Side-chain chemistry of a minibinder for a winged helix-turn-helix protein

A surface that mixes hydrocarbon, charged groups and exposed backbone poses a chemical problem: a binder has to cover the greasy parts without cutting polar groups off from water and leaving them unpaired. Our target, a bacterial protein containing a winged helix-turn-helix DNA-binding domain, presents such a surface across several helices and loops.

Target sequence: MAATTSWLSLTDLGRIYGISAIHCGKTLEHQGWRDRRGRPTQSALDANAAMQTGPHGQGRTVLWNRTVCSQLLEQKGYEPMSRTLQVEQWTQLLEALQVGSPSITATADQMAEEMPGELLEDVNHQLAARGCRYRVSPRSLHARH

Starting minibinder, 75 residues long: SDKDLIERLVSGDYDSQLEFLDAASYVLIAMGLPDTAENLEILYENAQDYKRKAAAGEYTQADLDEYYDELMAAN

This is the structural model for those sequences.
């Protein structure tokens, strides 16, 4: 599908594949598209994989072409998570943090702050279906006043 | 491979435990394993072990094999 591409932060790009921004960034570095300071290389610009924003075109904000970078990530063996799988992942993760474990200090509330907001309704529905009492707060609504 | 996923996870540089857990959750789902508190704990402890051994220059393939075996033994 020749779709209109989205320009994403490393965090958002990584979420499509369920990986951290750090792992996503290291994959881009191995391709030669990102330098050790996090800036796109000329190869990345030539491939239309990245763009820099800011006063000099060397700004701190780098955005990555979803379509181009997805092809690389999939070539490297990463698989995109379907919406259904993303909902299942977040539901299980939040439930696990409610149960807790000795070395994990992160709470379900803290983790939920990182969850994409568009998943909120589906994740809360699935938590309820599983008999888990935890619910993600609709924080964006409260933040609006 | 599954071991490649684990190695990428444990060798990653994370700004917080939250970021690590997001990545670890992906690895569990990708391996077809349940995303449980026990499995997340195993992966977190393996990542801490990796960091200690890598800093000491002592990390080897045997360590990765053990990380995989521990996870599979729990599941």
């Amino acid at each position: 599908m020749a779709a209109t591409t989205s320009w994403l932060s490393l965090t958002d790009l990584g979420r499509i594949y369920g990986i951290s921004a750090i792992h996503c960034g290291k994959t881009l570095e191995h391709q030669g598209w990102r330098d050790r300071r996090g800036r796109p290389t000329q190869s990345a610009l030539d491939a239309n994989a990245a763009m820099q924003t800011g006063p000099h075109g060397q700004g701190r904000t780098v955005l990555w072409n979803r379509t181009v970078c997805s092809q690389l990530l999939e070539q490297k063996g990463y698989e995109p998570m379907s919406r259904t799988l993303q909902v299942e992942q977040w539901t299980q993760l939040l439930e696990a943090l409610q149960v807790g474990s000795p070395s994990i200090t992160a709470t379900a509330d803290q983790m939920a702050e990182e969850m994409p907001g568009e998943l909120l309704e589906d994740v809360n529905h699935q938590l309820a279906a599983r008999g888990c009492r935890y619910r993600v707060s609709p924080r964006s609504l409260h933040a609006r006043h | 491979s599954d071991k490649d996923l684990i190695e990428r996870l444990v060798s990653g540089d994370y700004d917080s435990q939250l970021e690590f857990l997001d990545a670890a959750s992906y690895v569990l789902i990708a391996m077809g394993l349940p995303d449980t508190a026990e499995n997340l704990e195993i992966l977190y402890e393996n990542a801490q072990d990796y960091k200690r051994k890598a800093a000491a220059g002592e990390y080897t393939q045997a360590d990765l094999d053990e990380y995989y075996d521990e996870l599979m033994a729990a599941n």

Nothing here was measured, and all structures and outcomes are computed predictions.

The binder's second helix runs along the site, with Q17, L18 and L21 near the target's I104, A106 and M111, and S25, Y26 and I29 near its M81 and Q89. The first helix approaches target H23, while the third lies beside the target loop carrying S101 and S103. Each round alters the best design so far, which is initially this starting binder.

In round 1, L40→K in the third helix leaves the design a far weaker binder, as predicted. The leucine only grazes the target's L93, A96 and I104, yet with lysine no reliable bound arrangement emerges. All three neighbours are nonpolar, so the likely trouble is a charge in greasy surroundings, perhaps disturbing the binder's own fold too. L40 stays.

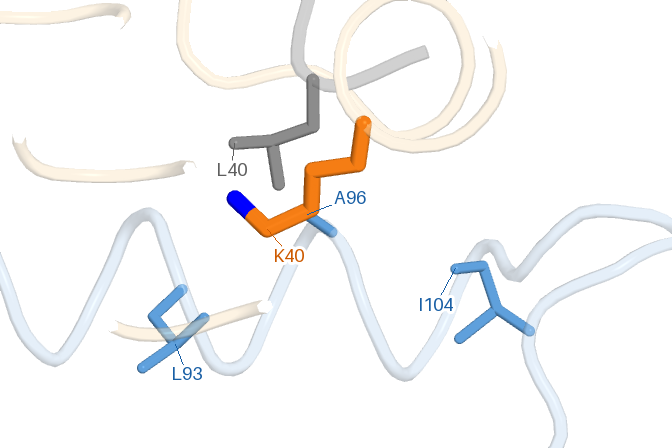
Binder L40→K, with the old side chain in gray, the new one in orange, and target residues L93, A96 and I104 in blue. Throughout, dashed lines are the polar contacts of just the one model drawn; the description keeps to bonds found in a majority of the models.

With Q17→M and S25→L together in round 2, the modelled complex seems much more loosely bound. Binder Q17 hydrogen-bonds to the backbone of the target's S103, T105 and A106, and binder S25 to target Q89. The variant cannot be placed on the target with confidence. Nonpolar replacements may crowd these polar groups or leave them unpaired, but we cannot tell which substitution is responsible. Both are dropped.

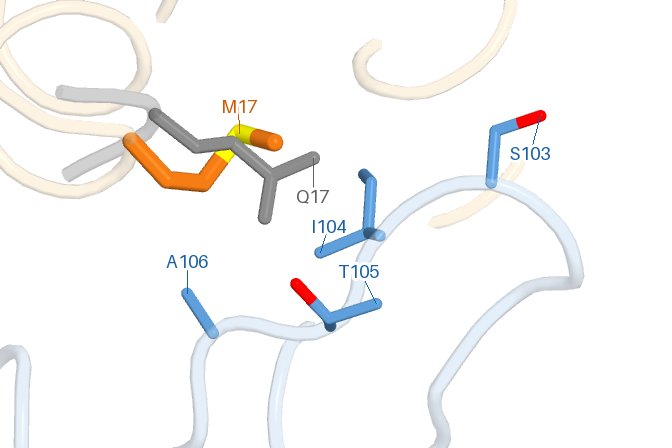
Binder Q17→M beside target S103, I104, T105 and A106, with the variant laid onto the earlier design's pose.

The L18→P variant of round 3 is predicted to be by far the weaker binder. Leucine rests against the target's A106, Q110 and M111, whereas the proline variant has no dependable position. Proline lacks the backbone amide hydrogen and restricts backbone geometry, so it plausibly distorts the second helix, which supplies much of the interface. L18 is kept.

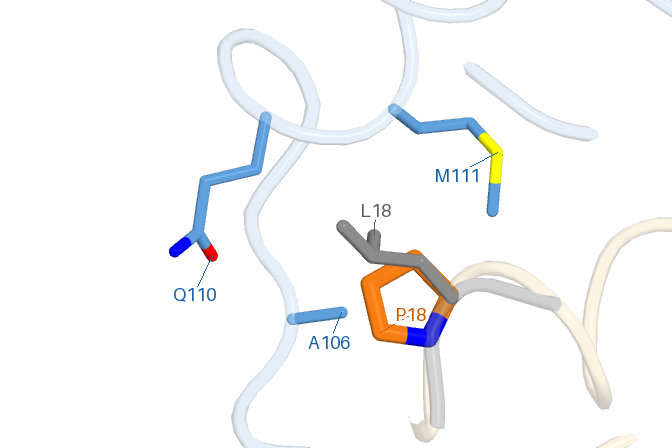
Binder L18→P near target A106, Q110 and M111, with the variant superimposed on the earlier design's pose.

In round 4, E41→D yields a binder expected to grip the target about as firmly as the best design so far. From the third helix, glutamate hydrogen-bonds to the target's S101 and S103. Aspartate, one methylene shorter, still bonds to both, though it gives up the packing against S103 and the bond to its backbone. Those extras apparently matter little. With no gain, E41 remains.

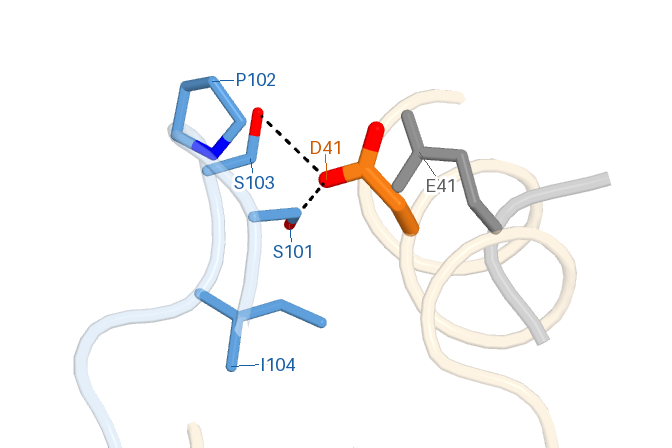
Binder E41→D next to target S101, P102, S103 and I104.

Round 5 brings L21→A, which leaves the design a much weaker predicted binder. This second-helix leucine lies against the target's I104 and M111, and trimming it to a methyl group leaves no convincing complex. Alanine probably cannot fill the space between these hydrophobic partners, so less greasy surface is hidden from water. L21 is retained.

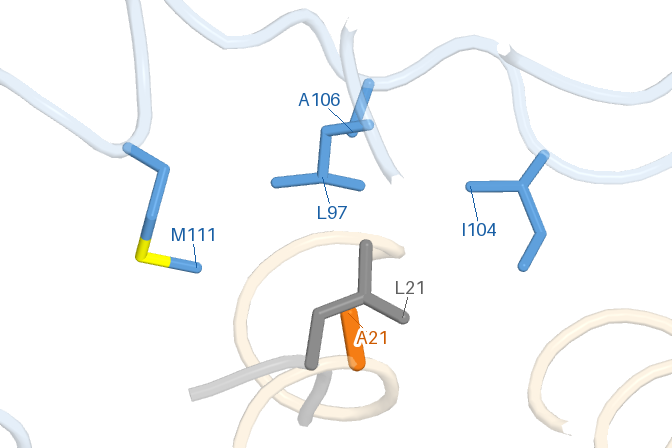
Binder L21→A among target L97, I104, A106 and M111.

With D35→I in round 6, the computed complex seems more tightly bound. Position 35 lies in the loop between the binder's second and third helices, where aspartate touches target Q92 and bonds to it through the binder backbone. Isoleucine preserves both interactions and also reaches the target's Q89 and L93. Elsewhere, binder Y44 meets target I104 and binder A37 leaves target A96. Hydrocarbon presumably suits the neighbourhood of L93 better than a carboxylate does. This becomes the best design so far.

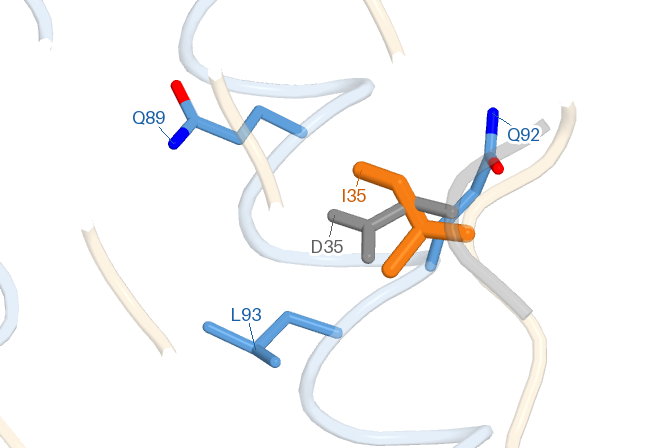
Binder D35→I facing target Q89, Q92 and L93.

Built from that design, the S25→N variant of round 7 is predicted to be neither stronger nor weaker. Like serine, asparagine hydrogen-bonds to target Q89 and touches target L93, so either compact polar group seems able to do the job. Nearby contacts shuffle without net benefit, with binder Y26 exchanging target M81 for Q89. S25 stays.

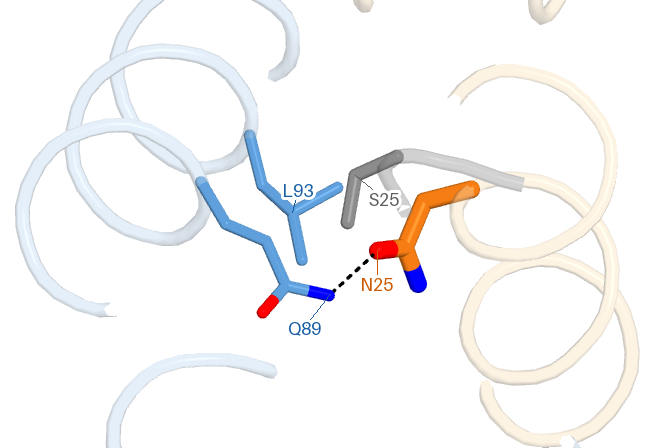
Binder S25→N with target Q89 and L93.

In round 8, R8→E with I35→V yields a binder modelled to grip the target more firmly. By this stage R8, in the first helix, has no stable partner. Glutamate there hydrogen-bonds to target H23 and forms a salt bridge with target K26, a lysine that arginine would tend to repel. Valine keeps the loop's contacts with target Q92 and L93 but no longer reaches Q89. Binder Y14 also picks up target I22, and binder Y26 adds target R15 and Q89. The charge reversal is an attractive explanation, although neither substitution is tested alone. Both are carried forward.

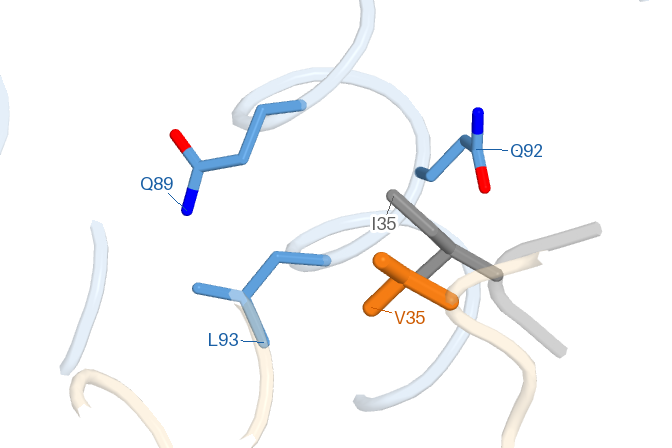
Binder I35→V alongside target Q89, Q92 and L93.

Round 9 pairs E8→Y with A37→M, leaving the design a weaker binder in the prediction. Tyrosine gives up the bond to target H23 and the salt bridge to K26, instead bonding to the target's K26 backbone and T27 and lying against its H30 and Y78. In the third helix, alanine's small footprint on target A96 and V99 becomes methionine's broad one, spanning L97 to I104. Meanwhile binder D22 loses its salt bridge to target R15. The bulkier pair may shift the binder out of a better fit, a reminder that added contacts need not help. Neither is kept.

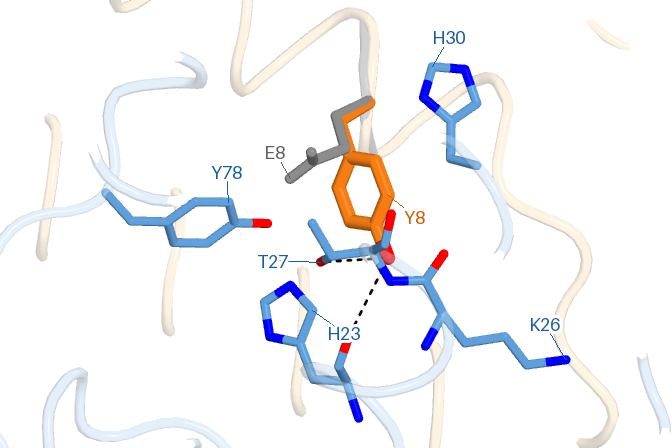
Binder E8→Y near target H23, K26, T27, H30 and Y78, with the old binder laid onto the new pose.

With Q17→N in round 10, the predicted complex seems about as tightly bound. The shorter amide loses glutamine's hydrogen bonds to the target backbone and merely brushes target T105. New packing, of binder L21 on target L97 and binder Y44 on target I104, may compensate. Losing those bonds is therefore unlikely to explain round 2 by itself. Q17 remains.

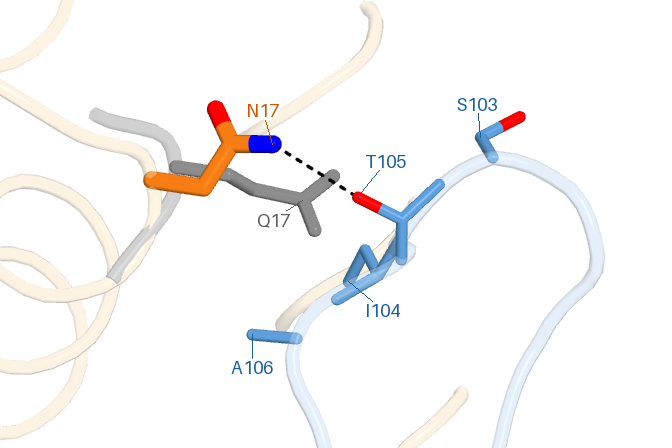
Binder Q17→N beside target S103, I104, T105 and A106.

The D22→E variant of round 11 is computed to be the stronger binder. In the middle of the second helix, either acid forms a salt bridge with target R15, but glutamate also lies against target W90. Its extra methylene probably lets it cover some of that aromatic residue while maintaining the charge pair. Binder L21 regains target M111, and the design improves even though binder E8 loses its salt bridge to target K26. E22 joins the best design so far.

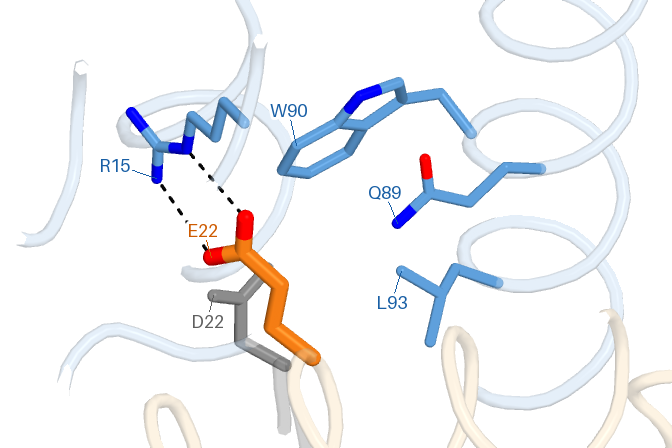
Binder D22→E among target R15, Q89, W90 and L93.

In round 12, Y26→W yields a binder predicted to hold the target less firmly. From the second helix, tyrosine spreads across the target's R15, G18, I19, S20, M81 and Q89. Tryptophan, though larger, retains only G18, M81 and Q89, and the binder's L21, I29 and A37 each lose a contact as well. The fused rings seem to fit poorly here and may nudge the helix aside. Y26 is kept.

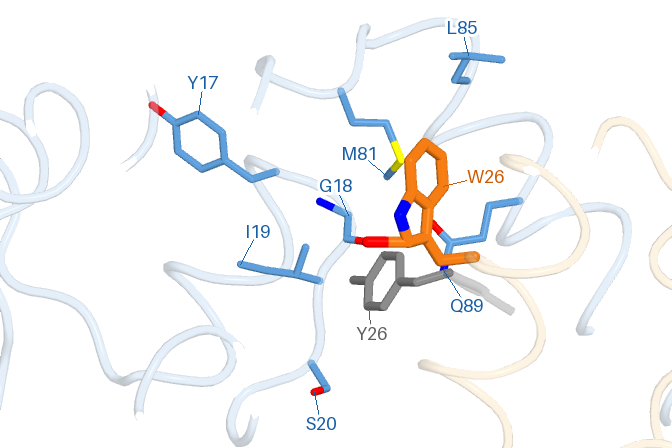
Binder Y26→W with target Y17, G18, I19, S20, M81, L85 and Q89.

E41→Y, in round 13, leaves the design a roughly equal binder by prediction. Glutamate's hydrogen bonds to the target's S101 and S103 disappear, and the ring rests on S101 and P102 instead. Aromatic rings often sit well against proline, so this could be an even trade, or the position may simply contribute little. The substitution is not adopted.

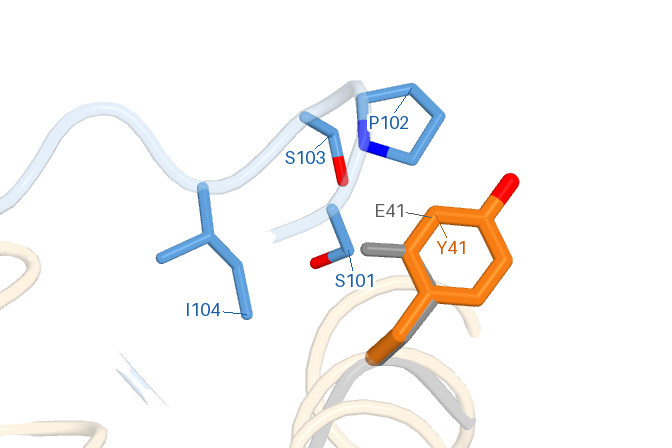
Binder E41→Y against target S101, P102, S103 and I104.

With E41→S in round 14, the modelled complex seems about as tightly bound as before. Serine scarcely reaches the target's S101, S103 and I104, offering neither glutamate's hydrogen bonds nor tyrosine's packing. Taken together, the variants at this position suggest that its bonds to the target loop are worth little more than bonds to water. E41 stays by default.

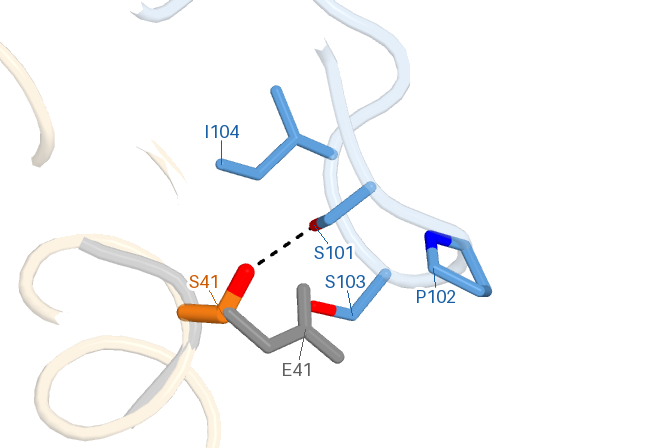
Binder E41→S near target S101, P102, S103 and I104.

The L18→T variant of round 15 is expected to bind neither more strongly nor more weakly. Threonine keeps the target's Q110 and M111 but lets go of A106, which binder Q17 now covers. Since a smaller, partly polar residue is tolerated, the earlier proline result more likely reflects backbone distortion than a need for leucine. L18 remains in place.

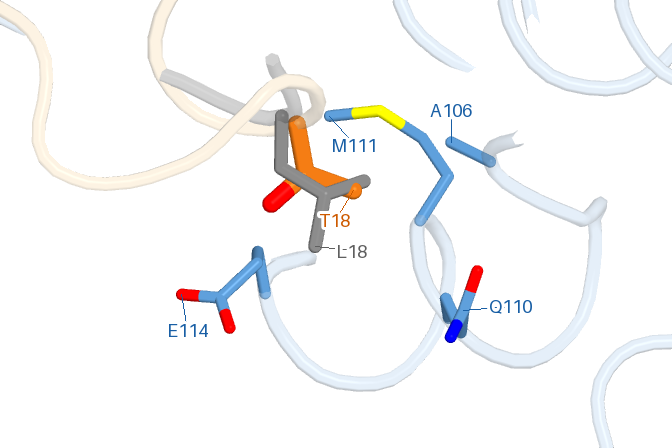
Binder L18→T facing target A106, Q110, M111 and E114.

In round 16, G12→K with E45→D yields a binder computed to grip the target less firmly. The glycine, in the loop after the first helix, hardly meets target I22, whereas lysine lies against both I22 and K26. In the third helix, aspartate preserves glutamate's hydrogen bond to target S103. However, binder L21 loses target M111, and binder E41 loses its bond to target S101. Two lysines side by side, or the loss of glycine's flexibility, could be costly, but the paired change leaves the cause open. Both are discarded.

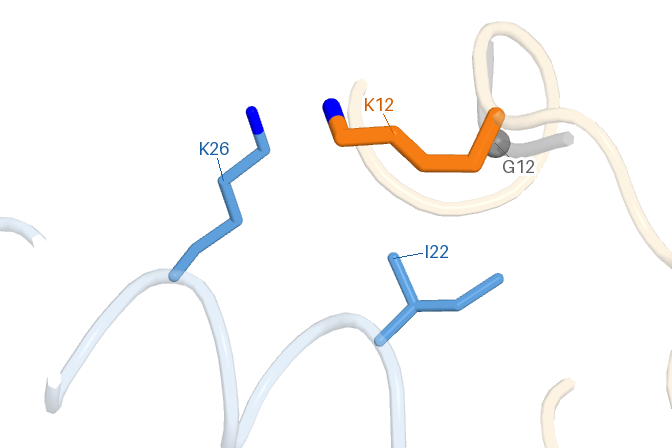
Binder G12→K beside target I22 and K26.

The best design overall is the one from round 11. It differs from the start by R8→E, D22→E and D35→V, and is predicted to bind far more strongly.

Final sequence: SDKDLIEELVSGDYDSQLEFLEAASYVLIAMGLPVTAENLEILYENAQDYKRKAAAGEYTQADLDEYYDELMAAN

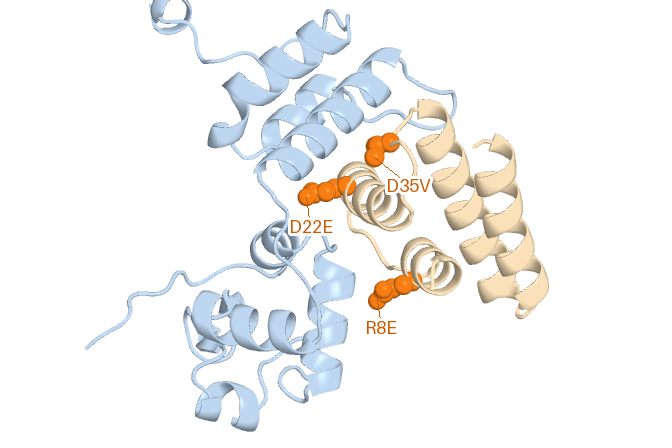
The whole final complex, with the target in pale blue, the binder in pale orange, and side chains that differ from the start as orange spheres.

For this target, the predictions favor an interface carried by the binder's second helix. They prefer leucine to alanine at position 21, against target I104 and M111, and glutamate to aspartate at 22, where it reaches both target R15 and W90. At 26 they prefer tyrosine to the bulkier tryptophan. Beyond that helix, they favor a branched hydrophobic residue at binder position 35, beside target L93, and leucine over lysine at 40. Glutamate at position 8 appears to suit target H23, though the evidence comes only from paired substitutions.

There is more freedom elsewhere in the binder: position 17 accepts either amide, 25 serine or asparagine, 18 leucine or threonine, and 41 every residue tried. The predictions argue against proline at 18 and, less specifically, against making 17 and 25 nonpolar together, enlarging 8 and 37 together, or combining lysine at 12 with aspartate at 45. Overall, they favor hydrophobic side chains sized to the space available, with acidic partners facing the target's basic residues.